# Mutating a minibinder against Rahnella sikkimica phospholipase D

The target is phospholipase D from Rahnella sikkimica.

Target sequence: MKCLITSVLIAGSVQARTVQVGFSPEGSARALVLDLINHAHKSLKMMAYEFTAHDIVDALDSAAGRGVSVQVIVDNRQNMHNAKALHNIADASAHGVQIRVDKHFHIQHDKVIIADSDAVETGSFNDSETAEKTNSENVVVLRGIPDITKQYQQHFVSRWTLSENVK

Starting binder: SELRELLEEHLAKFQSIKANGQYELLGATVKSFYTQFNKLQGDEFDAENFTLETLFEGSDDKFDPNSEKDLLFVVTVFIDFTKVQLKNV

Computed backbone of the complex, before any changes:
């Protein structure tokens, strides 16, 4: 009687810890931000001070169109009297992006993206053309570091709870 | 509701301005919108210092109050924003 031992190799998705950095005006900060948004599969949770970059909003719209849950908190005073920001808020809302304004703090100054409950982007990068093209900016993208992601998710949930629908 | 009525009233005004090229009315119409909208939301609005150029502060783009292209952009933004807000009321 021959005993057949079949070894089953279960190929799981193994995501190594990575840290990437990008800068403006060199273009690598913008590239990392867009890459993070464009490859999101489940969720995007975003905290933005300025919300005026049309290409970032186009990427968020595309993510919503793929069925990604997209939530954005913006600063009230910085955006609600700015024509480009109002355009972007209206456009993103029409595509199913959930946008709220922070009126609770003096300024919502975080510049954060949490993708798929895994990747965290942070740094100085506002979602604005000046942050993409003219300002000195830095971006850090952290992947595969659950303790960091958990802390940023708790921070996002805290600020989301205190924020208000755009009315 | 009071918010719905505000939104419907101003949407009609913005659409009329765009359709009839009445851009001389745009500044006053946006100011009226913000005055009433912010009042209903419990927000502050500096009506005394407001101009259409205020909407472009901190932007790379400059607003030209004599440019029909710039005026068209602004009126279209307020039409679209008002429509989105009406869906949420």
């Amino acid at each position: 009687m021959k005993c057949l031992i079949t070894s089953v190799l279960i190929a799981g998705s193994v995501q190594a810890r990575t840290v990437q950095v990008g800068f403006s005006p060199e273009g690598s900060a913008r590239a990392l931000v867009l890459d993070l948004i464009n490859h999101a599969h489940k969720s995007l949770k975003m905290m933005a001070y300025e919300f005026t970059a049309h290409d970032i909003v186009d990427a968020l719209d595309s993510a919503a169109g793929r069925g990604v849950s997209v939530q954005v908190i913006v600063d009230n005073r910085q955006n609600m009297h700015n024509a480009k920001a109002l355009h972007n808020i209206a456009d993103a809302s029409a595509h199913g992006v959930q946008i709220r304004v922070d009126k609770h703090f003096h300024i919502q100054h975080d510049k954060v993206i949490i993708a798929d409950s895994d990747a965290v982007e942070t740094g100085s990068f506002n979602d604005s053309e000046t942050a993409e093209k003219t300002n000195s900016e830095n971006v850090v993208v952290l992947r595969g570091i659950p303790d960091i992601t958990k802390q940023y998710q708790q921070h996002f949930v805290s600020r989301w709870t205190l924020s208000e629908n755009v009315k | 509701s009071e918010l719905r009525e505000l939104l419907e009233e101003h949407l009609a005004k913005f659409q009329s301005i765009k359709a009839n090229g009445q851009y001389e009315l745009l500044g006053a119409t946006v100011k009226s919108f913000y005055t009433q909208f912010n009042k209903l939301q419990g927000d502050e609005f500096d009506a005394e210092n407001f101009t259409l150029e205020t909407l472009f502060e901190g932007s790379d783009d400059k607003f030209d109050p004599n440019s029909e292209k710039d005026l068209l952009f602004v009126v279209t933004v307020f039409i679209d924003f008002t429509k989105v807000q009406l869906k949420n009321v």

All structures here are models, and the effects on binding are estimates that no experiment has tested.

## Step 1: Q41→A/L55→Y

Binder Q41 lies in helix 2 and L55 in helix 3. The starting design, our first incumbent, cannot be placed reliably on the target, so neither has known contacts. Once Q41→A/L55→Y is adopted, the binder is predicted to bind more loosely. Its placement stays uncertain, and the two effects cannot be separated.

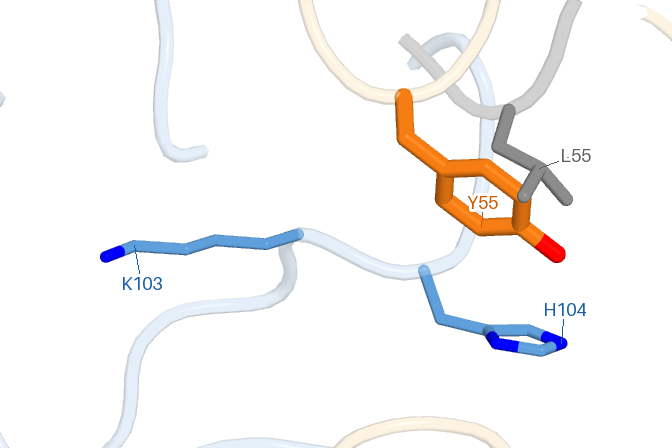
L55→Y near target K103 and H104, with the old binder overlaid on the new pose; old side chains are gray, new ones orange and target residues blue. Each close-up shows one of several predicted models, with close polar atoms joined by dashes; the text counts only contacts that most of the models share.

## Step 2: F78→W

Binder F78, in helix 4, has no established partner. With the larger ring of F78→W, the binder is expected to bind less avidly. No dependable pose emerges to explain why.

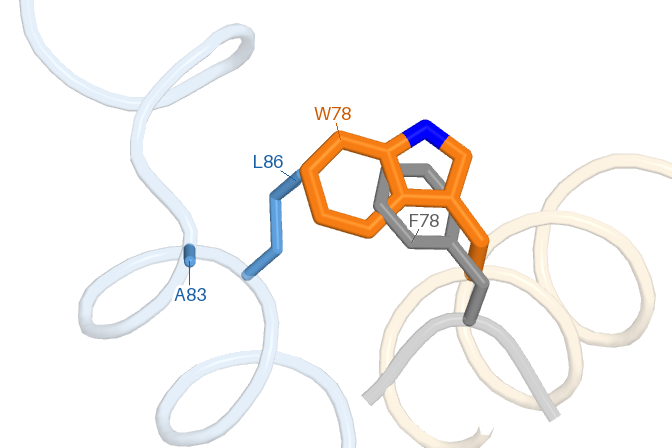
F78→W with target A83 and L86.

## Step 3: S59→Y

Binder S59 is a small loop residue whose contacts are unknown. S59→Y renders the binder less potent in the prediction. The added aromatic surface does not settle it onto any site.

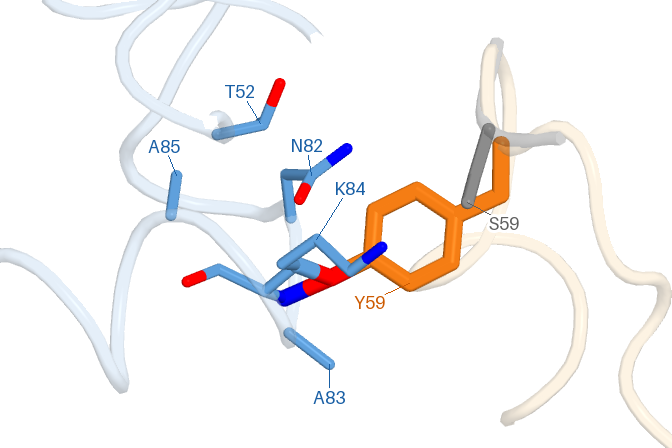
S59→Y with target T52 and N82 to A85.

## Step 4: F56→M/S59→E

A flexible methionine replaces F56 in binder helix 3, and the loop gains an acid; neither old residue has a known partner. Carrying F56→M/S59→E, the binder is predicted to underperform the incumbent. The pose remains too doubtful to blame either mutation.

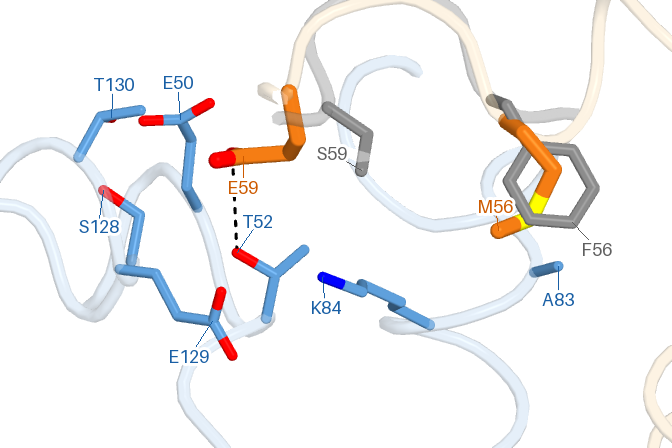
F56→M/S59→E with target residues including A83, K84 and E129.

## Step 5: Y34→H

Binder Y34 sits in helix 2, with no assignable contacts. Should Y34→H be made, recognition of the target is expected to deteriorate. The smaller, polar ring leaves the binding mode unresolved.

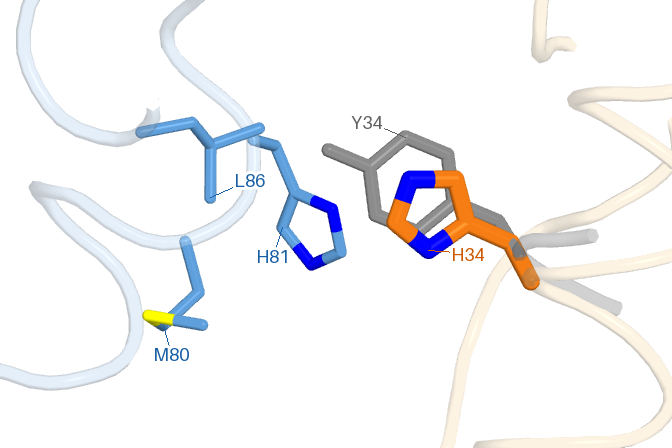
Y34→H with target M80, H81 and L86.

## Step 6: F73→Q

Binder F73, in helix 4 and also without a known partner, trades its ring for an amide. The F73→Q variant is a weaker predicted binder than the incumbent. Losing nonpolar surface may matter, but there are no trustworthy contacts to check.

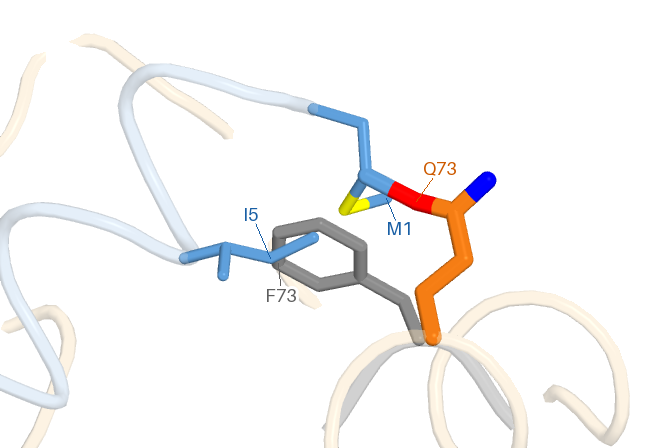
F73→Q near target M1 and I5, with the old binder overlaid on the new pose.

## Step 7: F81→V/N88→I

Both binder positions are in helix 4, and what they touch is undetermined. Once F81→V/N88→I is adopted, modeled binding is looser. The model still finds no convincing site. Branched side chains like these tend to suit helices poorly, which could contribute.

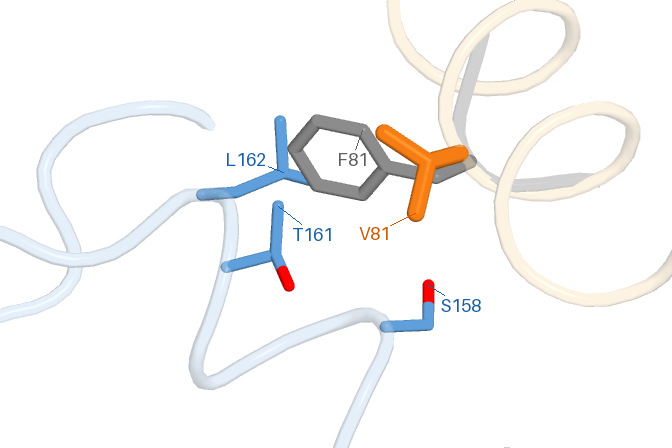
F81→V near target S158, T161 and L162, with the old binder overlaid on the new pose.

## Step 8: F73→H

Binder F73, still without defined contacts, now becomes a polar ring. With F73→H, the binder may well bind less avidly, according to the prediction. The pose is again unreliable, though both polar replacements faring worse suggests a preference for nonpolar character here.

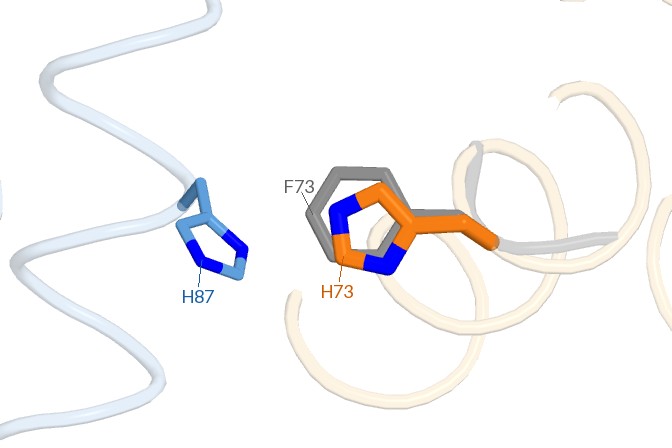
F73→H near target H87, with the old binder overlaid on the new pose.

## Step 9: Y34→N

Binder Y34, whose surroundings on the target are unknown, gives way to a short amide. Y34→N lowers the binder's computed potency. No credible interface appears, and the starting design remains the incumbent.

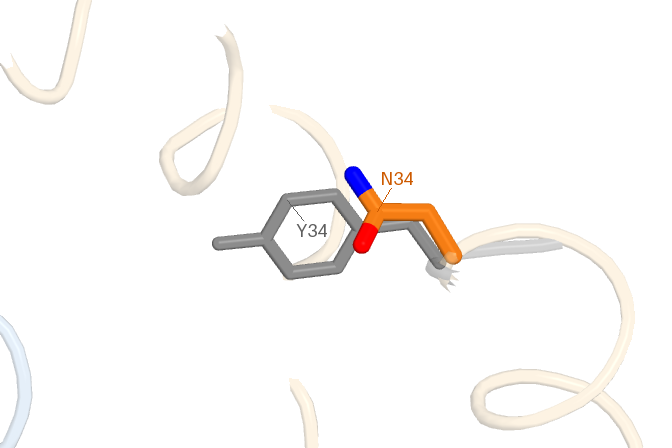
Y34→N, with the old binder overlaid on the new pose and no target residue near enough to draw.

## Step 10: Y34→F

This mutation removes only the hydroxyl from binder Y34, which has no established contact. Carrying Y34→F, the binder is predicted to outperform the incumbent by a wide margin.

A well-defined pose appears, with F34 resting against target H81, in a loop, and L86, in a helix. Burying a hydroxyl without a hydrogen-bond partner is costly, so this patch probably prefers a nonpolar ring. That would also fit the results for histidine and asparagine. Y34→F is carried forward.

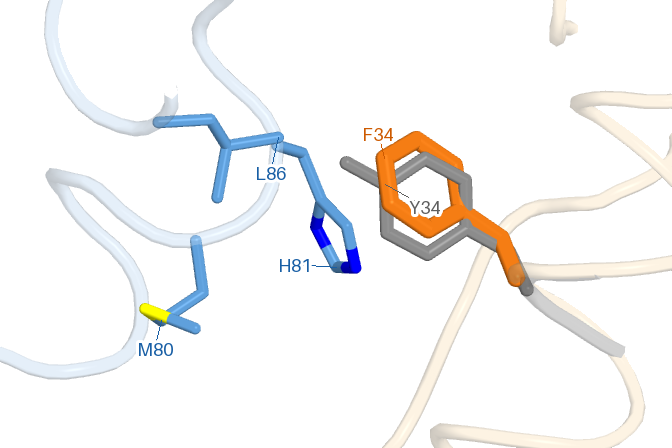
Y34→F with target M80, H81 and L86.

## Step 11: Q41→D/E44→S

Binder Q41 lies against target K167 and hydrogen-bonds to its backbone, while binder loop residue E44 only grazes target H81. Should Q41→D/E44→S be made, predicted recognition deteriorates sharply.

The defined pose is lost. Aspartate is shorter than glutamine and normally cannot donate a side-chain hydrogen bond, which may cost the link to K167. E44→S could share responsibility.

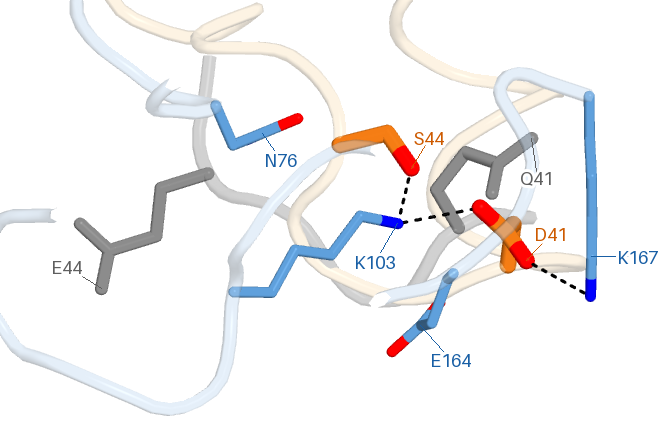
Q41→D/E44→S with target N76, K103, E164 and K167.

## Step 12: Q41→N/Q85→A

Binder Q41 and Q85, the latter in helix 4, both contact target K167 and hydrogen-bond to its backbone; Q85 also touches V166. The Q41→N/Q85→A variant is predicted to be a much stronger binder than the incumbent.

N41 only brushes target K103 and K167, while A85 still sits against K167. Binder N88 gains packing against target N165 and V166, and binder D43 loses its packing against K103. Shorter side chains may let the target's terminal segment settle against helix 4, outweighing the lost hydrogen bonds. Neither mutation can be credited alone, and both are kept.

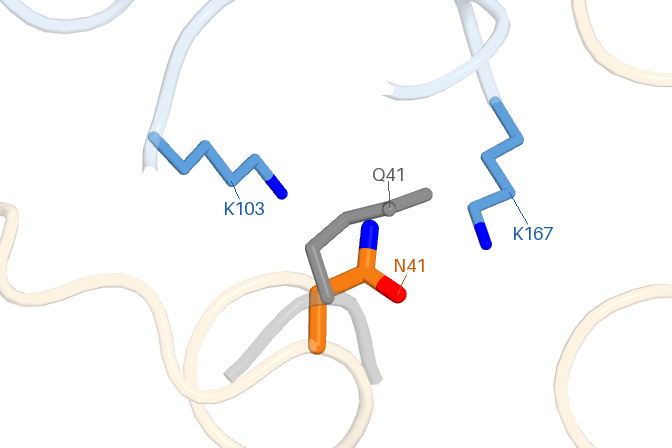
Q41→N with target K103 and K167.

## Step 13: F45→N/L55→Y

Binder loop residue F45 leans on target H81. Binder L55 touches target A83, and their backbones share a hydrogen bond. Once F45→N/L55→Y is adopted, the binder is expected to bind far more loosely.

The complex no longer has a reliable geometry. Removing a ring from H81 and crowding A83 with tyrosine are both plausible causes.

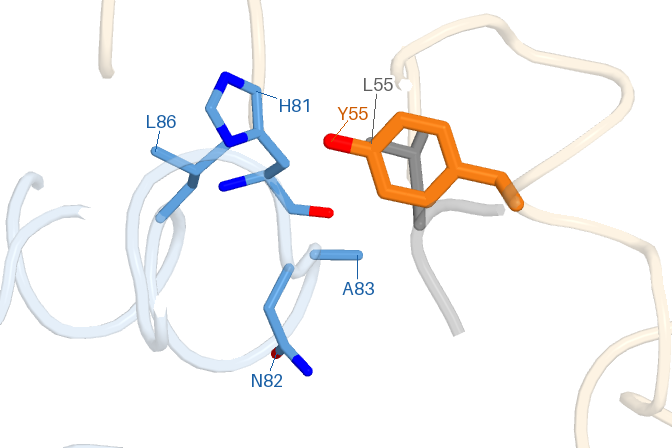
L55→Y with target H81, N82, A83 and L86, the variant overlaid on the earlier design's pose.

## Step 14: F34→Q/N88→L

Binder F34 now rests on target H81. Binder N88 contacts target N165 and V166 and hydrogen-bonds to the V166 backbone. With F34→Q/N88→L, the binder may well bind much less avidly, the model suggests.

The pose dissolves. Glutamine lacks the nonpolar ring that seems to suit position 34, and leucine's side chain cannot hydrogen-bond, so either loss or both could be responsible.

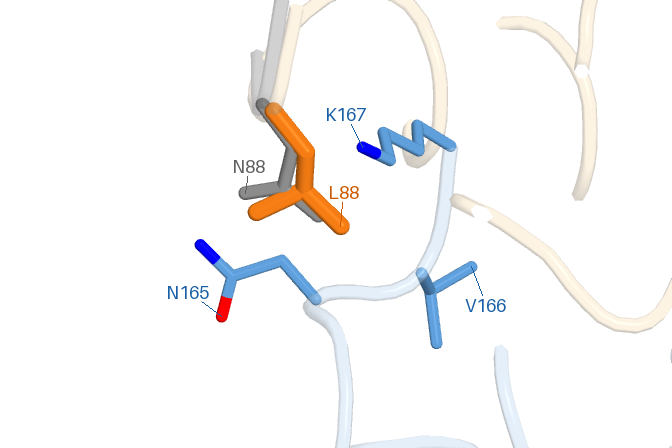
N88→L with target N165, V166 and K167, the variant overlaid on the earlier design's pose.

## Step 15: F34→W

Binder F34, against target H81, is enlarged to an indole. F34→W leaves predicted potency about where it was.

W34 touches both H81 and target L86. The patch seems to accept a larger, mostly nonpolar ring, but an extra contact need not be a gain. The incumbent keeps F34.

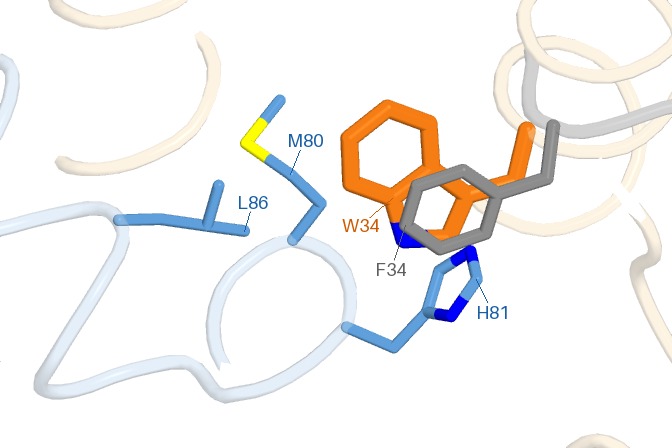
F34→W with target M80, H81 and L86.

## Step 16: F37→R

Binder F37, in helix 2, lies against target K167. Carrying F37→R, the binder outperforms the incumbent in predicted binding.

R37 replaces that packing with a hydrogen bond to the K167 backbone. Although lysine is also positive, its backbone oxygen is a good partner for arginine. K167 ends the modeled chain, so a terminal carboxylate may add attraction. F37→R joins the incumbent.

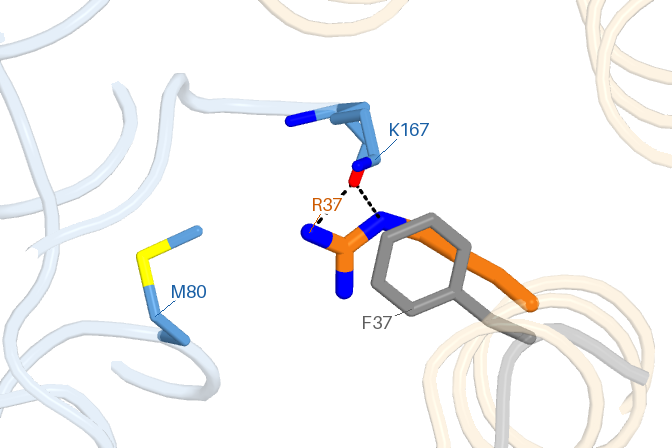
F37→R with target M80 and K167.

## Step 17: L55→R

Binder L55 makes a backbone-to-backbone hydrogen bond with target A83. Should L55→R be made, recognition is expected to deteriorate greatly.

R55 holds no consistent contact with the target. Elsewhere, binder F34 gains contact with target M80, F50 with H81 and F56 with K84, and binder D60 is no longer near the like-charged target E129. These apparent benefits do not compensate. Leucine probably helps position the backbone against A83 in a way that arginine, and perhaps tyrosine, cannot.

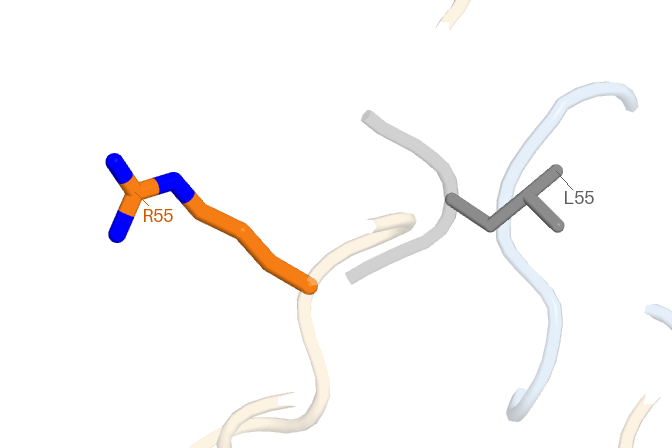
L55→R, with the old binder overlaid on the new pose and no target residue near enough to draw.

## The final design

The best design is the incumbent from step 16, carrying Y34→F/F37→R/Q41→N/Q85→A. It has a confidently modeled interface and is predicted to bind far better than the start.

Final binder: SELRELLEEHLAKFQSIKANGQYELLGATVKSFFTQRNKLNGDEFDAENFTLETLFEGSDDKFDPNSEKDLLFVVTVFIDFTKVALKNV

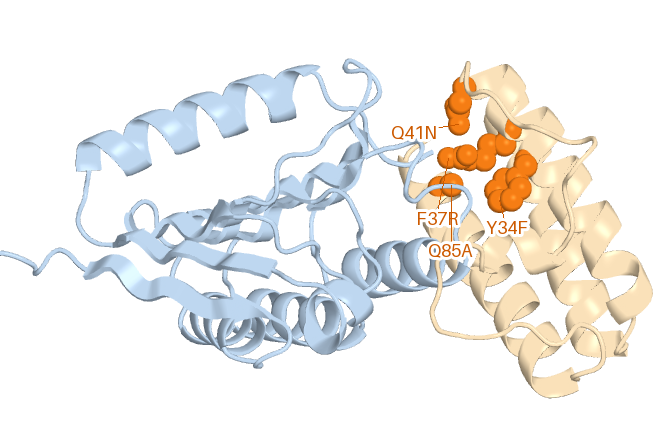
The whole final complex, with the target pale blue, the binder pale orange and the side chains that differ from the start as orange spheres.

## What this target wants

The predictions favor nonpolar cover over the target's surface from M80 to S93. Binder F34 and F45 meet H81, and F56 meets A83. Along binder helix 4, F73, V77, F78, F81 and V84 together cover M80, L86, H87, I89, A90 and S93. Position 34 has the clearest requirement, a largely nonpolar ring: phenylalanine or tryptophan.

At the target's terminal segment, the models favor hydrogen-bonding side chains beside a small one. Binder R37 and N41 bond to the K167 backbone and N88 to that of V166, while A85 packs against K167. Support for N41 and A85 comes only as a pair.

Other polar contacts complete the modeled interface. Binder L55 pairs backbones with target A83, and binder N38 hydrogen-bonds to H81. Binder D43 and D61 form salt bridges with target K103 and K84 respectively, although D60 and D61 also sit near the like-charged E129.

The predictions argue against tyrosine or small polar residues at binder position 34 and arginine at 55. Aspartate at 41, asparagine at 45, tyrosine at 55 and leucine at 88 are also suspect, but each appears only alongside another mutation.